The surface this binder covers is a mixed one: a helix offers methionine, glutamine and acidic side chains, a neighboring strand adds an arginine, and loops supply small residues and a tyrosine. It belongs to a DNA 3'-5' helicase from Helotiales, and the sequence shown may be only one domain. The binder is a nanobody, which reaches its target mainly through three loops. Every structure and outcome here is computed; no experiment stands behind any of them.

Target, helicase: MRSKASFRRRQRETTNDTRDLVHDAENTTSMLAIQGLVEKARYASGEVQKGIIQAGLQRHLYPFKPRQKRVDAIWHLVFKKEDLLLAAKISFGKSIIFQTAPLFCRGGIGLIIIPLDRIGQEQCIKIQRLPGARSVFINGGTDKTDALAQEIEMGAYTHLIMGPEIAAGWFRSIARNPSFKRRVSIIAIDELHLVAL
Binder, starting nanobody: QVQLQESGGGLVQAGGSLRLSCAASERSEDVLIMGWFRQAPGREREFLAQINIDIGLTYYAESVKDRTTISRDNAKNTVYLEMNNLNADDTGIYFCAAKDLATRGRGGKYDYWGQGTQVTVSS

This is the structural model for those sequences.
């Protein structure tokens, strides 16, 4: 009869996951370590999972305490794999969601569709400053070679920023690659007003 | 500034295997794509394989994919190339290379190169 041993093991594992993982997240030295904790926490409570997200944001990515609504949104993208698409006007405060969600998953990718090159370039620069981020801005002036496509498919970049014409054109075959699709954490589309979040 | 050091070259008999190592002097967050090239005398440098050392994705030149393996050991900052069923056409200098992704959008360029290690295949 295994019921007593199974009960003790389950109880012990739940307790350890709750306390140890959030404490570990608060003492990490890099987003790579946070990504490891995210993987370990897939069956942990939502409170533990959100604690890891908050620790990653506050310890490594931003000097301010993130608003709970932003933590919740990133938690949905990272742990629930829900609402892959974020359609919103690019504005102050909401950028944190698409800037950071890809950084919580090993090999995570943010696809950011911005029709105005000036705004796309600005976002690329902001994201590149984040530890662990590797952003690229792809526009009409970019030499769209097979080598660049392979680099993207090889996971060289965490964030891909482009206009809608490039996303629907040259980028389409890359977007259809199953290995690439599996790694997409978020698709953010500027100036699409229709998603109530 | 990443420095790359190849090792494991030398004389190999036809039908044999090579096992090369490339040690990086330090870990850099922007250096994630590492690759192997070779150059036979009088010929252009030839791409063989590349790896994303963070997530393990690989890509191989079609001409060698059936007998070639690229791998990594991140604890040692080292990338490996194994190639089986060697023949005389595999003779050349084998180079390790790495991309510096801080230059964003350059696509295809390798920024850091090792000095190379000679592989000679004899019959």
């Amino acid at each position: 009869m295994r019921s007593k041993a199974s009960f003790r093991r389950r109880q012990r594992e739940t307790t350890n996951d709750t306390r140890d993982l959030v404490h570990d997240a608060e003492n990490t030295t890099s987003m790579l370590a946070i990504q490891g904790l995210v993987e370990k926490a897939r069956y942990a409570s939502g409170e533990v999972q959100k604690g890891i997200i908050q620790a990653g944001l506050q310890r490594h990515l931003y000097p301010f305490k993130p608003r709970q609504k932003r933590v919740d949104a990133i938690w949905h993208l990272v742990f629930k794999k829900e609402d892959l698409l974020l359609a919103a006007k690019i504005s102050f405060g909401k950028s944190i969601i698409f800037q950071t969600a890809p950084l919580f998953c090993r090999g995570g990718i943010g696809l950011i569709i911005i029709p105005l090159d000036r705004i796309g370039q600005e976002q690329c620069i902001k994201i590149q400053r984040l530890p662990g981020a590797r952003s690229v801005f792809i526009n009409g002036g970019t030499d769209k070679t097979d080598a660049l496509a392979q680099e993207i498919e090889m996971g060289a970049y965490t964030h891909l920023i482009m206009g809608p014409e490039i996303a629907a054109g040259w980028f389409r075959s890359i977007a259809r690659n199953p290995s690439f699709k599996r790694r997409v954490s978020i698709i953010a589309i500027d100036e699409l007003h229709l998603v109530a979040l | 500034q990443v420095q790359l050091q190849e090792s494991g070259g030398g004389l190999v008999q036809a039908g044999g295997s090579l096992r090369l190592s490339c040690a990086a002097s330090e870990r850099s967050e922007d250096v994630l794509i590492m690759g192997w090239f070779r150059q036979a005398p009088g010929r252009e440098r030839e791409f063989l394989a590349q790896i994303n050392i963070d997530i393990g994705l690989t890509y191989y030149a079609e001409s060698v994919k059936d007998r070639t393996t690229i791998s990594r050991d991140n604890a040692k900052n080292t990338v490996y190339l194994e190639m089986n069923n060697l023949n005389a056409d595999d003779t050349g200098i084998y180079f390790c290379a790495a991309k510096d992704l801080a230059t964003r959008g350059r696509g295809g360029k390798y920024d850091y190169w090792g000095q190379g290690t000679q592989v000679t295949v004899s019959s």

Numbers run sequentially along each chain. At the start, binder Leu101 packs on target Arg134 and Ala156, while binder Ile55 lies against target Arg106 and Gly107. Each step is compared with the working design, the best so far, and replaces it only if the model favors the new version.

What happens if three contacts change together, by I33K, N52P and K99N? Binder Ile33 packs on target Ala156, the Asn52 side chain hydrogen-bonds to the backbone of target Met154 and Gly155, and Lys99 forms a salt bridge with target Glu151.

Result: the trio is far less likely to bind, by the model, and the working design stays. No reliable placement emerges, so there are no new contacts to read. Losing the positive charge opposite Glu151 may contribute, but the three swaps cannot be separated.

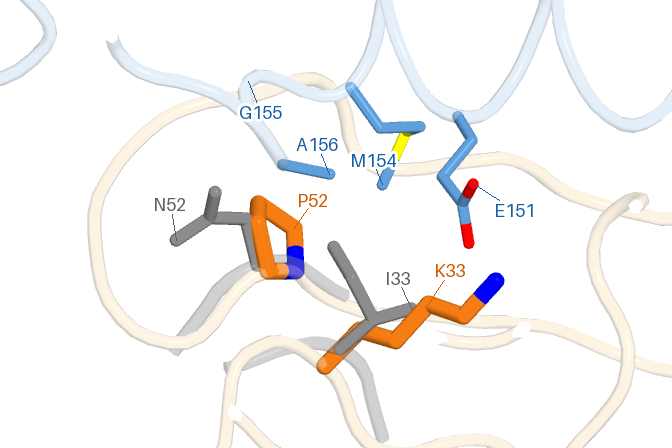
I33K and N52P, laid onto the earlier pose, near target Glu151, Met154, Gly155 and Ala156, with old side chains gray, new ones orange and the target's blue. In every panel, a dashed line is a polar contact in that particular model; only those that persist from model to model count as bonds in the text.

Can the second loop take smaller side chains while the third takes an acid? The swaps are N52G, Y59N and R104D. Binder Asn52 holds the backbone of target Met154 and Gly155, Tyr59 hydrogen-bonds to and packs on target Gln150, and Arg104 packs on target Gln128.

Result: by the model, this version is far less likely to bind, and it is set aside. Again the placement is unreliable. Glycine has no side chain to replace asparagine's hydrogen bonds, a plausible part of the loss, though not an isolated one.

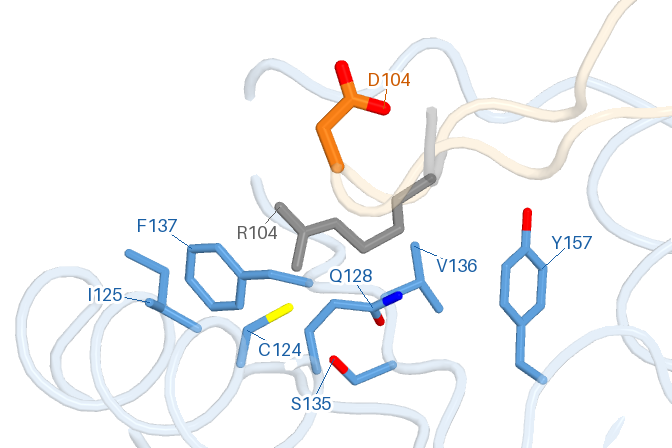
R104D, laid onto the earlier pose, with target Gln128, Val136, Phe137 and Tyr157 among the residues drawn.

Would longer, positively charged side chains serve the second loop better? This step joins N52K and Y59R with G107D. Asn52 and Tyr59 have the contacts just described; binder Gly107 only grazes target Ala147, Leu148 and Glu151.

Result: binding is again far less likely, by the model, so the working design is unchanged. The new side chains have no dependable positions. An acid at 107 would add negative charge near Glu151, which may hurt, but the blame could lie with any of the three.

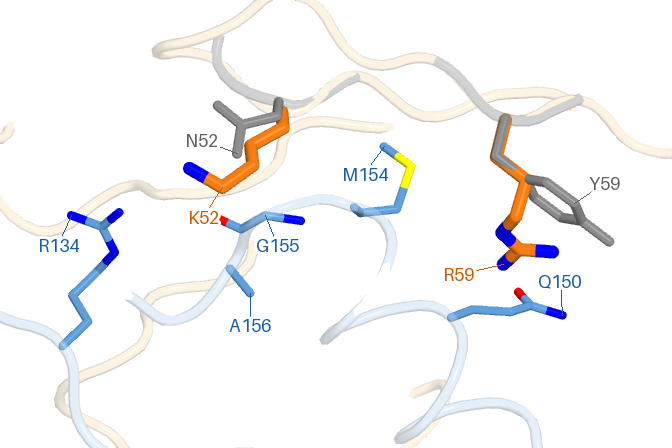
N52K and Y59R, laid onto the earlier pose, near target Arg134, Gln150, Met154, Gly155 and Ala156.

How much does one greasy side chain matter? I55A trims binder Ile55, which packs on target Arg106 and Gly107.

Result: the trimmed binder is less likely to bind, by the model, and is not kept. Its placement is uncertain too. Alanine offers less nonpolar surface than isoleucine, the likely reason, and here the swap stands alone.

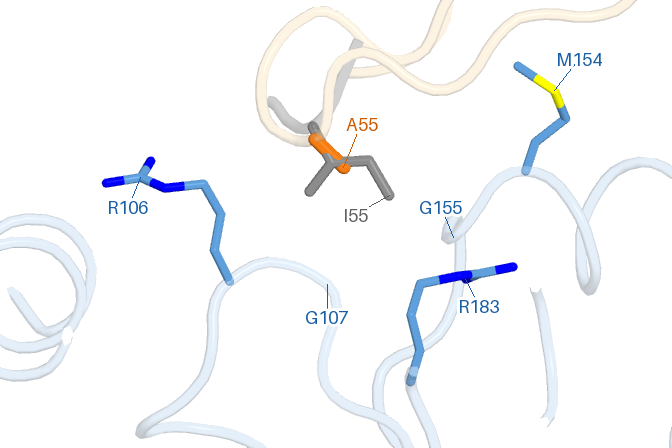
I55A beside target Arg106, Gly107, Met154, Gly155 and Arg183.

What does an aromatic ring do in the middle of the third loop? L101F replaces binder Leu101, which packs on target Arg134 and Ala156.

Result: the design is more likely to bind, by the model, and becomes the working design. Phe101 now packs on target Glu151, Ala156 and Tyr157. Binder Leu57 also reaches target Arg183, while Ile33 lets go of Ala156. The broader aromatic side chain probably fills this spot more fully than leucine.

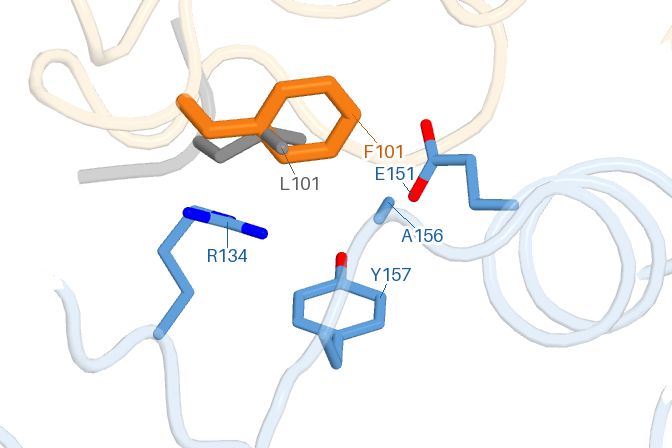
L101F among target Arg134, Glu151, Ala156 and Tyr157.

Does a second new phenylalanine help, if other residues change with it? The swaps are L32F, N52G and R106Q. Binder Leu32 packs on target Arg134, Asn52 hydrogen-bonds to the backbone of Met154 and Gly155, and Arg106 lightly touches Glu151 and Tyr157.

Result: this trio is far less likely to bind, by the model, and goes no further. Phe32 packs on Glu151 and Ala156, and binder Asp54 gains a salt bridge with target Arg134. Yet Gly52 merely brushes Met154, and Phe101 loses Glu151. The missing asparagine hydrogen bonds may outweigh the gains, though no single swap is isolated.

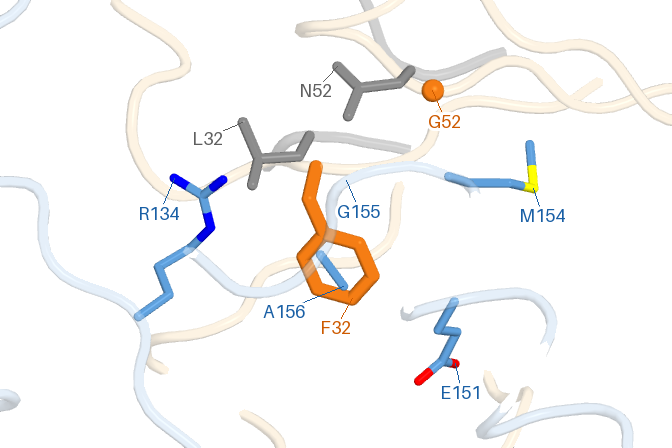
L32F and N52G near target Arg134, Glu151, Met154, Gly155 and Ala156.

Must position 107 be glycine? G107A tests the smallest addition. In the working design, the backbone of binder Gly107 hydrogen-bonds to target Glu151.

Result: the two versions are about equally likely to bind, by the model, so the working design stays. Ala107 gives up that hydrogen bond but packs on target Leu148, and binder Arg104 gains a salt bridge with Glu151. These gains may offset the loss.

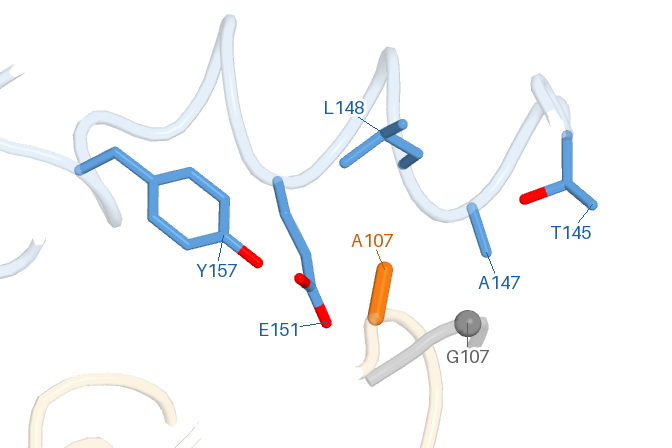
G107A near target Thr145, Ala147, Leu148, Glu151 and Tyr157.

Can nonpolar side chains be reshuffled? The swaps are I51F, I55L and R106I. Binder Ile51 has slight contact with target Met154, Ile55 packs on Arg106 and Gly107, and Arg106 lightly touches Glu151 and Tyr157.

Result: no real change in the likelihood of binding, by the model, and nothing is carried forward. Leu55 keeps both of isoleucine's contacts, Phe51 adds little, and Ile106 packs on target Val136. Elsewhere, Gln50 loses Met154, Asn52 loses its bond to Gly155, and Leu57 loses Arg183. Leucine and isoleucine are similar in size and greasiness, which probably explains the steady contacts at 55.

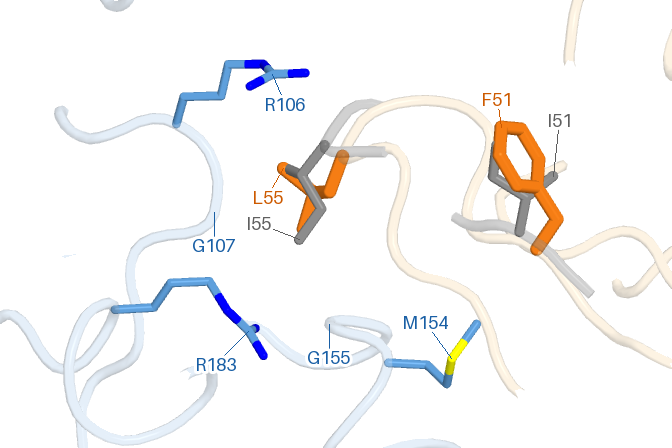
I55L and I51F near target Arg106, Gly107, Met154, Gly155 and Arg183.

Is it the ring at 101 that counts, or would any nonpolar side chain do? F101V puts valine where binder Phe101 packs on target Glu151, Ala156 and Tyr157.

Result: with valine the binder is less likely to bind, by the model, and phenylalanine stays. Val101 packs on Arg134 alone, though binder Arg104 picks up Tyr157. Valine is smaller and has no ring, so it probably covers too little here.

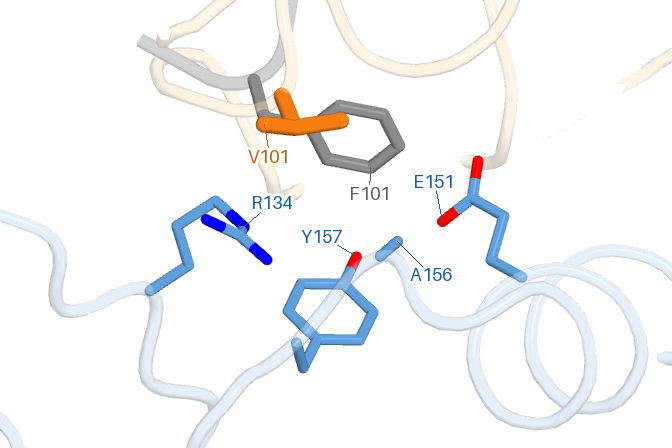
F101V among target Arg134, Glu151, Ala156 and Tyr157.

What if position 107 becomes a stiff proline? G107P acts on the same glycine, whose backbone hydrogen-bonds to target Glu151.

Result: by the model, binding is about as likely as before, and the working design holds. Pro107 loses the hydrogen bond and packs on Leu148, as alanine does. That nonpolar contact may make up for the lost bond.

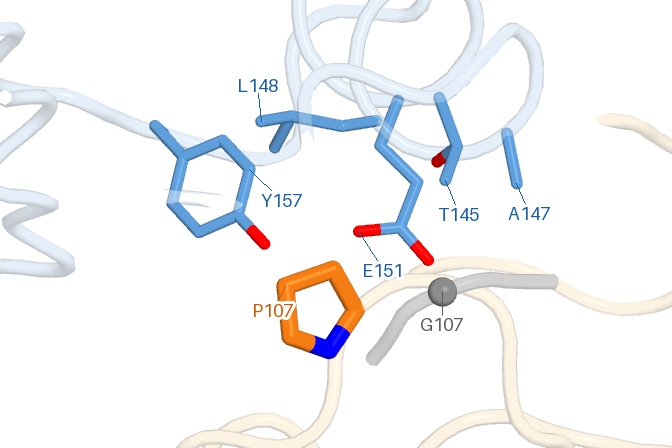
G107P near target Thr145, Ala147, Leu148, Glu151 and Tyr157.

Can a position with so little contact carry a charge? I51D changes binder Ile51, which only skims target Met154.

Result: the charged version is far less likely to bind, by the model, and is dropped. It has no trustworthy placement. So slight a contact hardly explains so large a loss; a negative charge replacing a greasy side chain is the likelier problem.

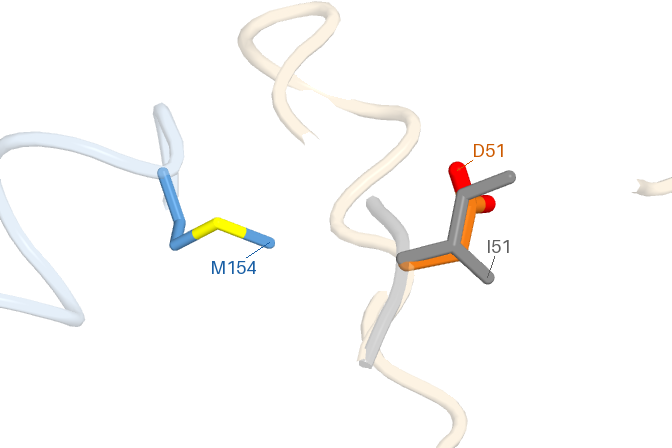
I51D, laid onto the earlier pose, beside target Met154.

And can a position at the edge take a large ring? T58F replaces binder Thr58, which also makes only slight contact with Met154.

Result: the model sees binding as about equally likely, and threonine remains. Phe58 still does little more than graze Met154, while binder Arg106 now packs on Val136. The added aromatic surface seems to find little to cover.

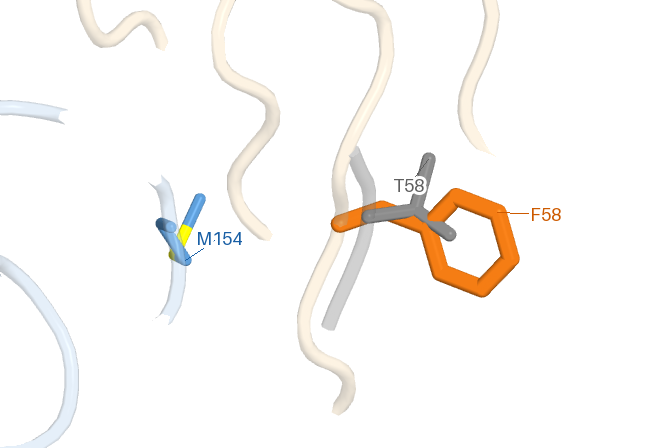
T58F beside target Met154.

Does position 107 accept a negative charge? G107E faces the same target Glu151 to which the glycine's backbone hydrogen-bonds.

Result: about as likely to bind, by the model, so no replacement is made. Glu107 loses the hydrogen bond and packs on Leu148. The nonpolar part of its side chain may provide that contact, which would fit the lack of a visible penalty.

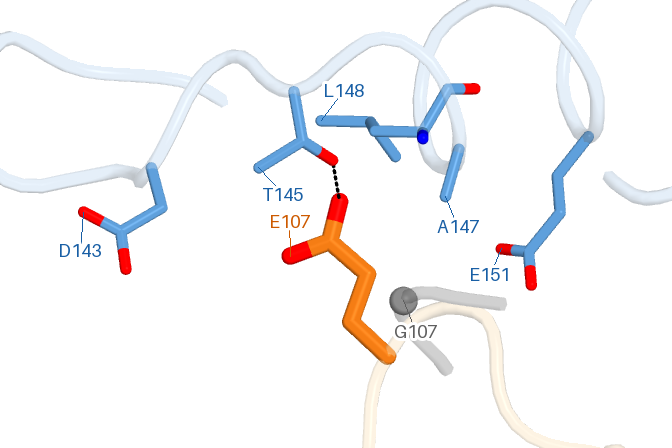
G107E near target Asp143, Thr145, Ala147, Leu148 and Glu151.

Then what of a larger, fully nonpolar side chain there? G107L again replaces the glycine and its backbone bond to Glu151.

Result: binding becomes more likely, by the model, and leucine enters the working design. Leu107 packs on both Val136 and Leu148. Binder Ile33 and Lys99 now pack on Glu151, and Arg104 on Gln128, while Leu57 leaves Arg183. Leucine's greater nonpolar reach is the probable advantage.

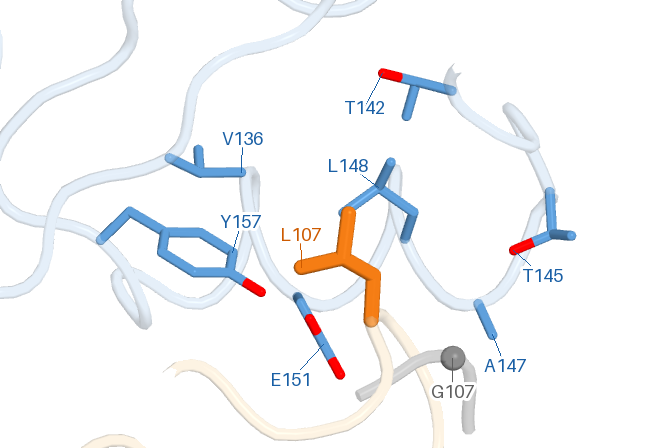
G107L among target Val136, Thr142, Thr145, Ala147, Leu148, Glu151 and Tyr157.

Is the next glycine as adaptable? G108D alters binder Gly108, whose backbone hydrogen-bonds to target Glu151.

Result: far less likely to bind, by the model; the glycine stays. Asp108 barely meets Glu151, and the hydrogen bond is gone. Ile33 and Lys99 also lose their packing on Glu151, and Arg104 its packing on Gln128. Two negative charges placed close together probably repel.

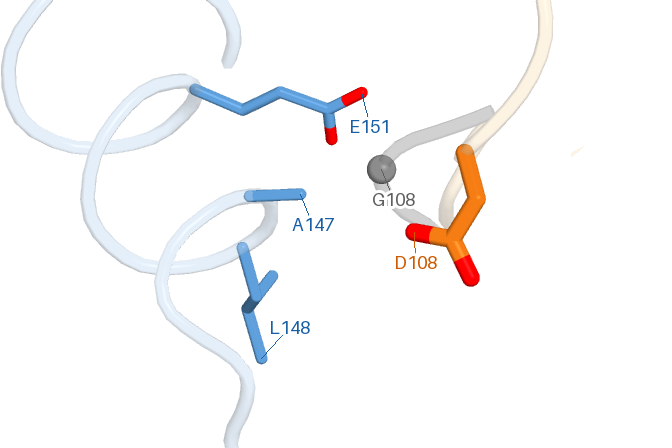
G108D near target Ala147, Leu148 and Glu151.

Can the first loop do more while 107 is cut back? The swaps are D30M, L32V and L107A. Binder Asp30 has no steady contact, Leu32 packs on Arg134 and Ala156, and Leu107 packs on Val136 and Leu148.

Result: this trio is more likely to bind, by the model, and becomes the working design. Met30 packs on Gly132, Ala133 and Arg134; Val32 keeps Arg134; Ala107 packs on Ala147 and Leu148. Binder Glu29 also bonds to the backbone of Met31 and Leu32. Tyr59 loses its hydrogen bond to Gln150, and Ile33 and Lys99 their packing on Glu151. Methionine's new nonpolar contact is a plausible help, but the credit is shared.

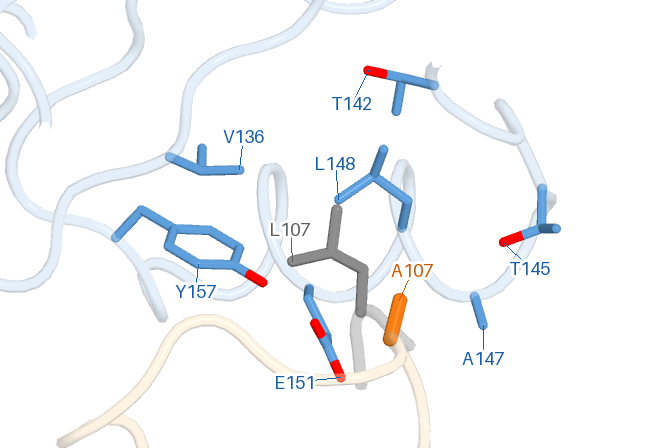
L107A among target Val136, Thr142, Thr145, Ala147, Leu148, Glu151 and Tyr157.

Could arginine suit position 108 where an acid does not? G108R comes with I51F and Y59F. Gly108's backbone bonds to Glu151, Ile51 grazes Met154, and Tyr59 packs on Gln150 and Met154.

Result: the combination is far less likely to bind, by the model, and is rejected. Arg108 packs on Leu148 but the backbone bond to Glu151 is lost. Phe51 and Phe59 keep the old contacts, while Phe101 loses Glu151 and Ala107 loses Leu148. A bulky side chain at 108 may disturb its neighbors, though the swaps came together.

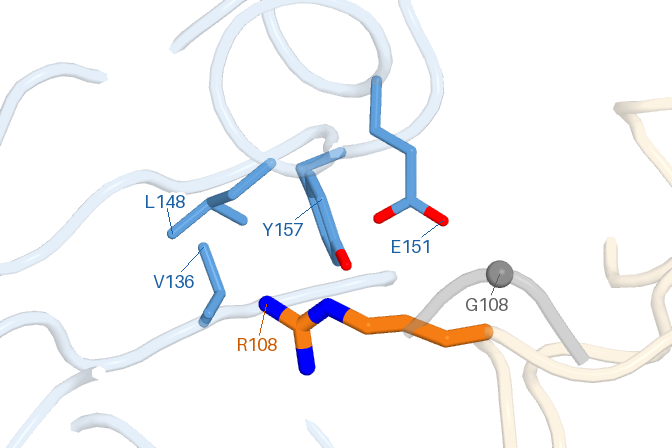
G108R, with the old binder laid onto the new pose, near target Val136, Leu148, Glu151 and Tyr157.

Finally, can a large aromatic replace the asparagine at 52? N52Y is tried alone, where Asn52's side chain hydrogen-bonds to the backbone of Met154 and Gly155.

Result: tyrosine leaves the binder far less likely to bind, by the model, and asparagine stays. No firm placement is found. Tyrosine is much bulkier than asparagine and probably fits poorly in this place.

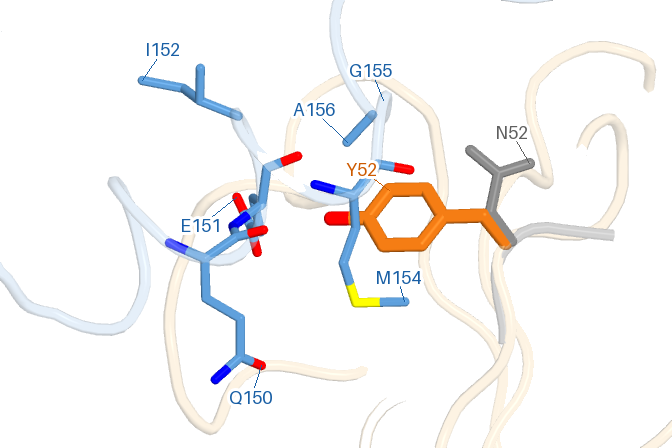
N52Y, laid onto the earlier pose, near target Gln150, Glu151, Ile152, Met154, Gly155 and Ala156.

The best design overall is therefore the one carrying L101F, D30M, L32V and G107A relative to the start. It is far more likely to bind than the starting nanobody, by the model.

Binder, final nanobody: QVQLQESGGGLVQAGGSLRLSCAASERSEMVVIMGWFRQAPGREREFLAQINIDIGLTYYAESVKDRTTISRDNAKNTVYLEMNNLNADDTGIYFCAAKDFATRGRAGKYDYWGQGTQVTVSS

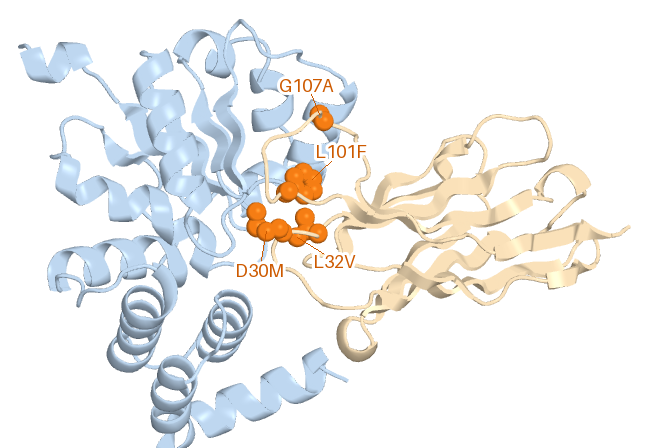
The whole final complex, with the target pale blue, the binder pale orange and the side chains that differ from the start as orange spheres.

What does this target want from a binder? The predictions favor a broad aromatic at 101, where phenylalanine does better than leucine or valine against Glu151, Ala156 and Tyr157. They favor asparagine at 52, bonding to the backbone of Met154 and Gly155; every replacement tried there loses, though only tyrosine is tested alone. Glycine suits 108: aspartate fails alone, and arginine fails in company.

Position 107 is more forgiving. Alanine, proline and glutamate match glycine, leucine improves on it, and alanine returns in the best design alongside two other swaps. Contact with Leu148 is the common thread. At 55 a bulky aliphatic side chain is favored over alanine. Methionine at 30 and valine at 32 look promising beside Arg134, but their separate worth is unknown. Lysine at 99 makes sense opposite Glu151, though its loss is never tested alone.

The predictions warn against an acid at 51 or 108, and against giving up the asparagine at 52. Position 58 seems to gain nothing from added bulk.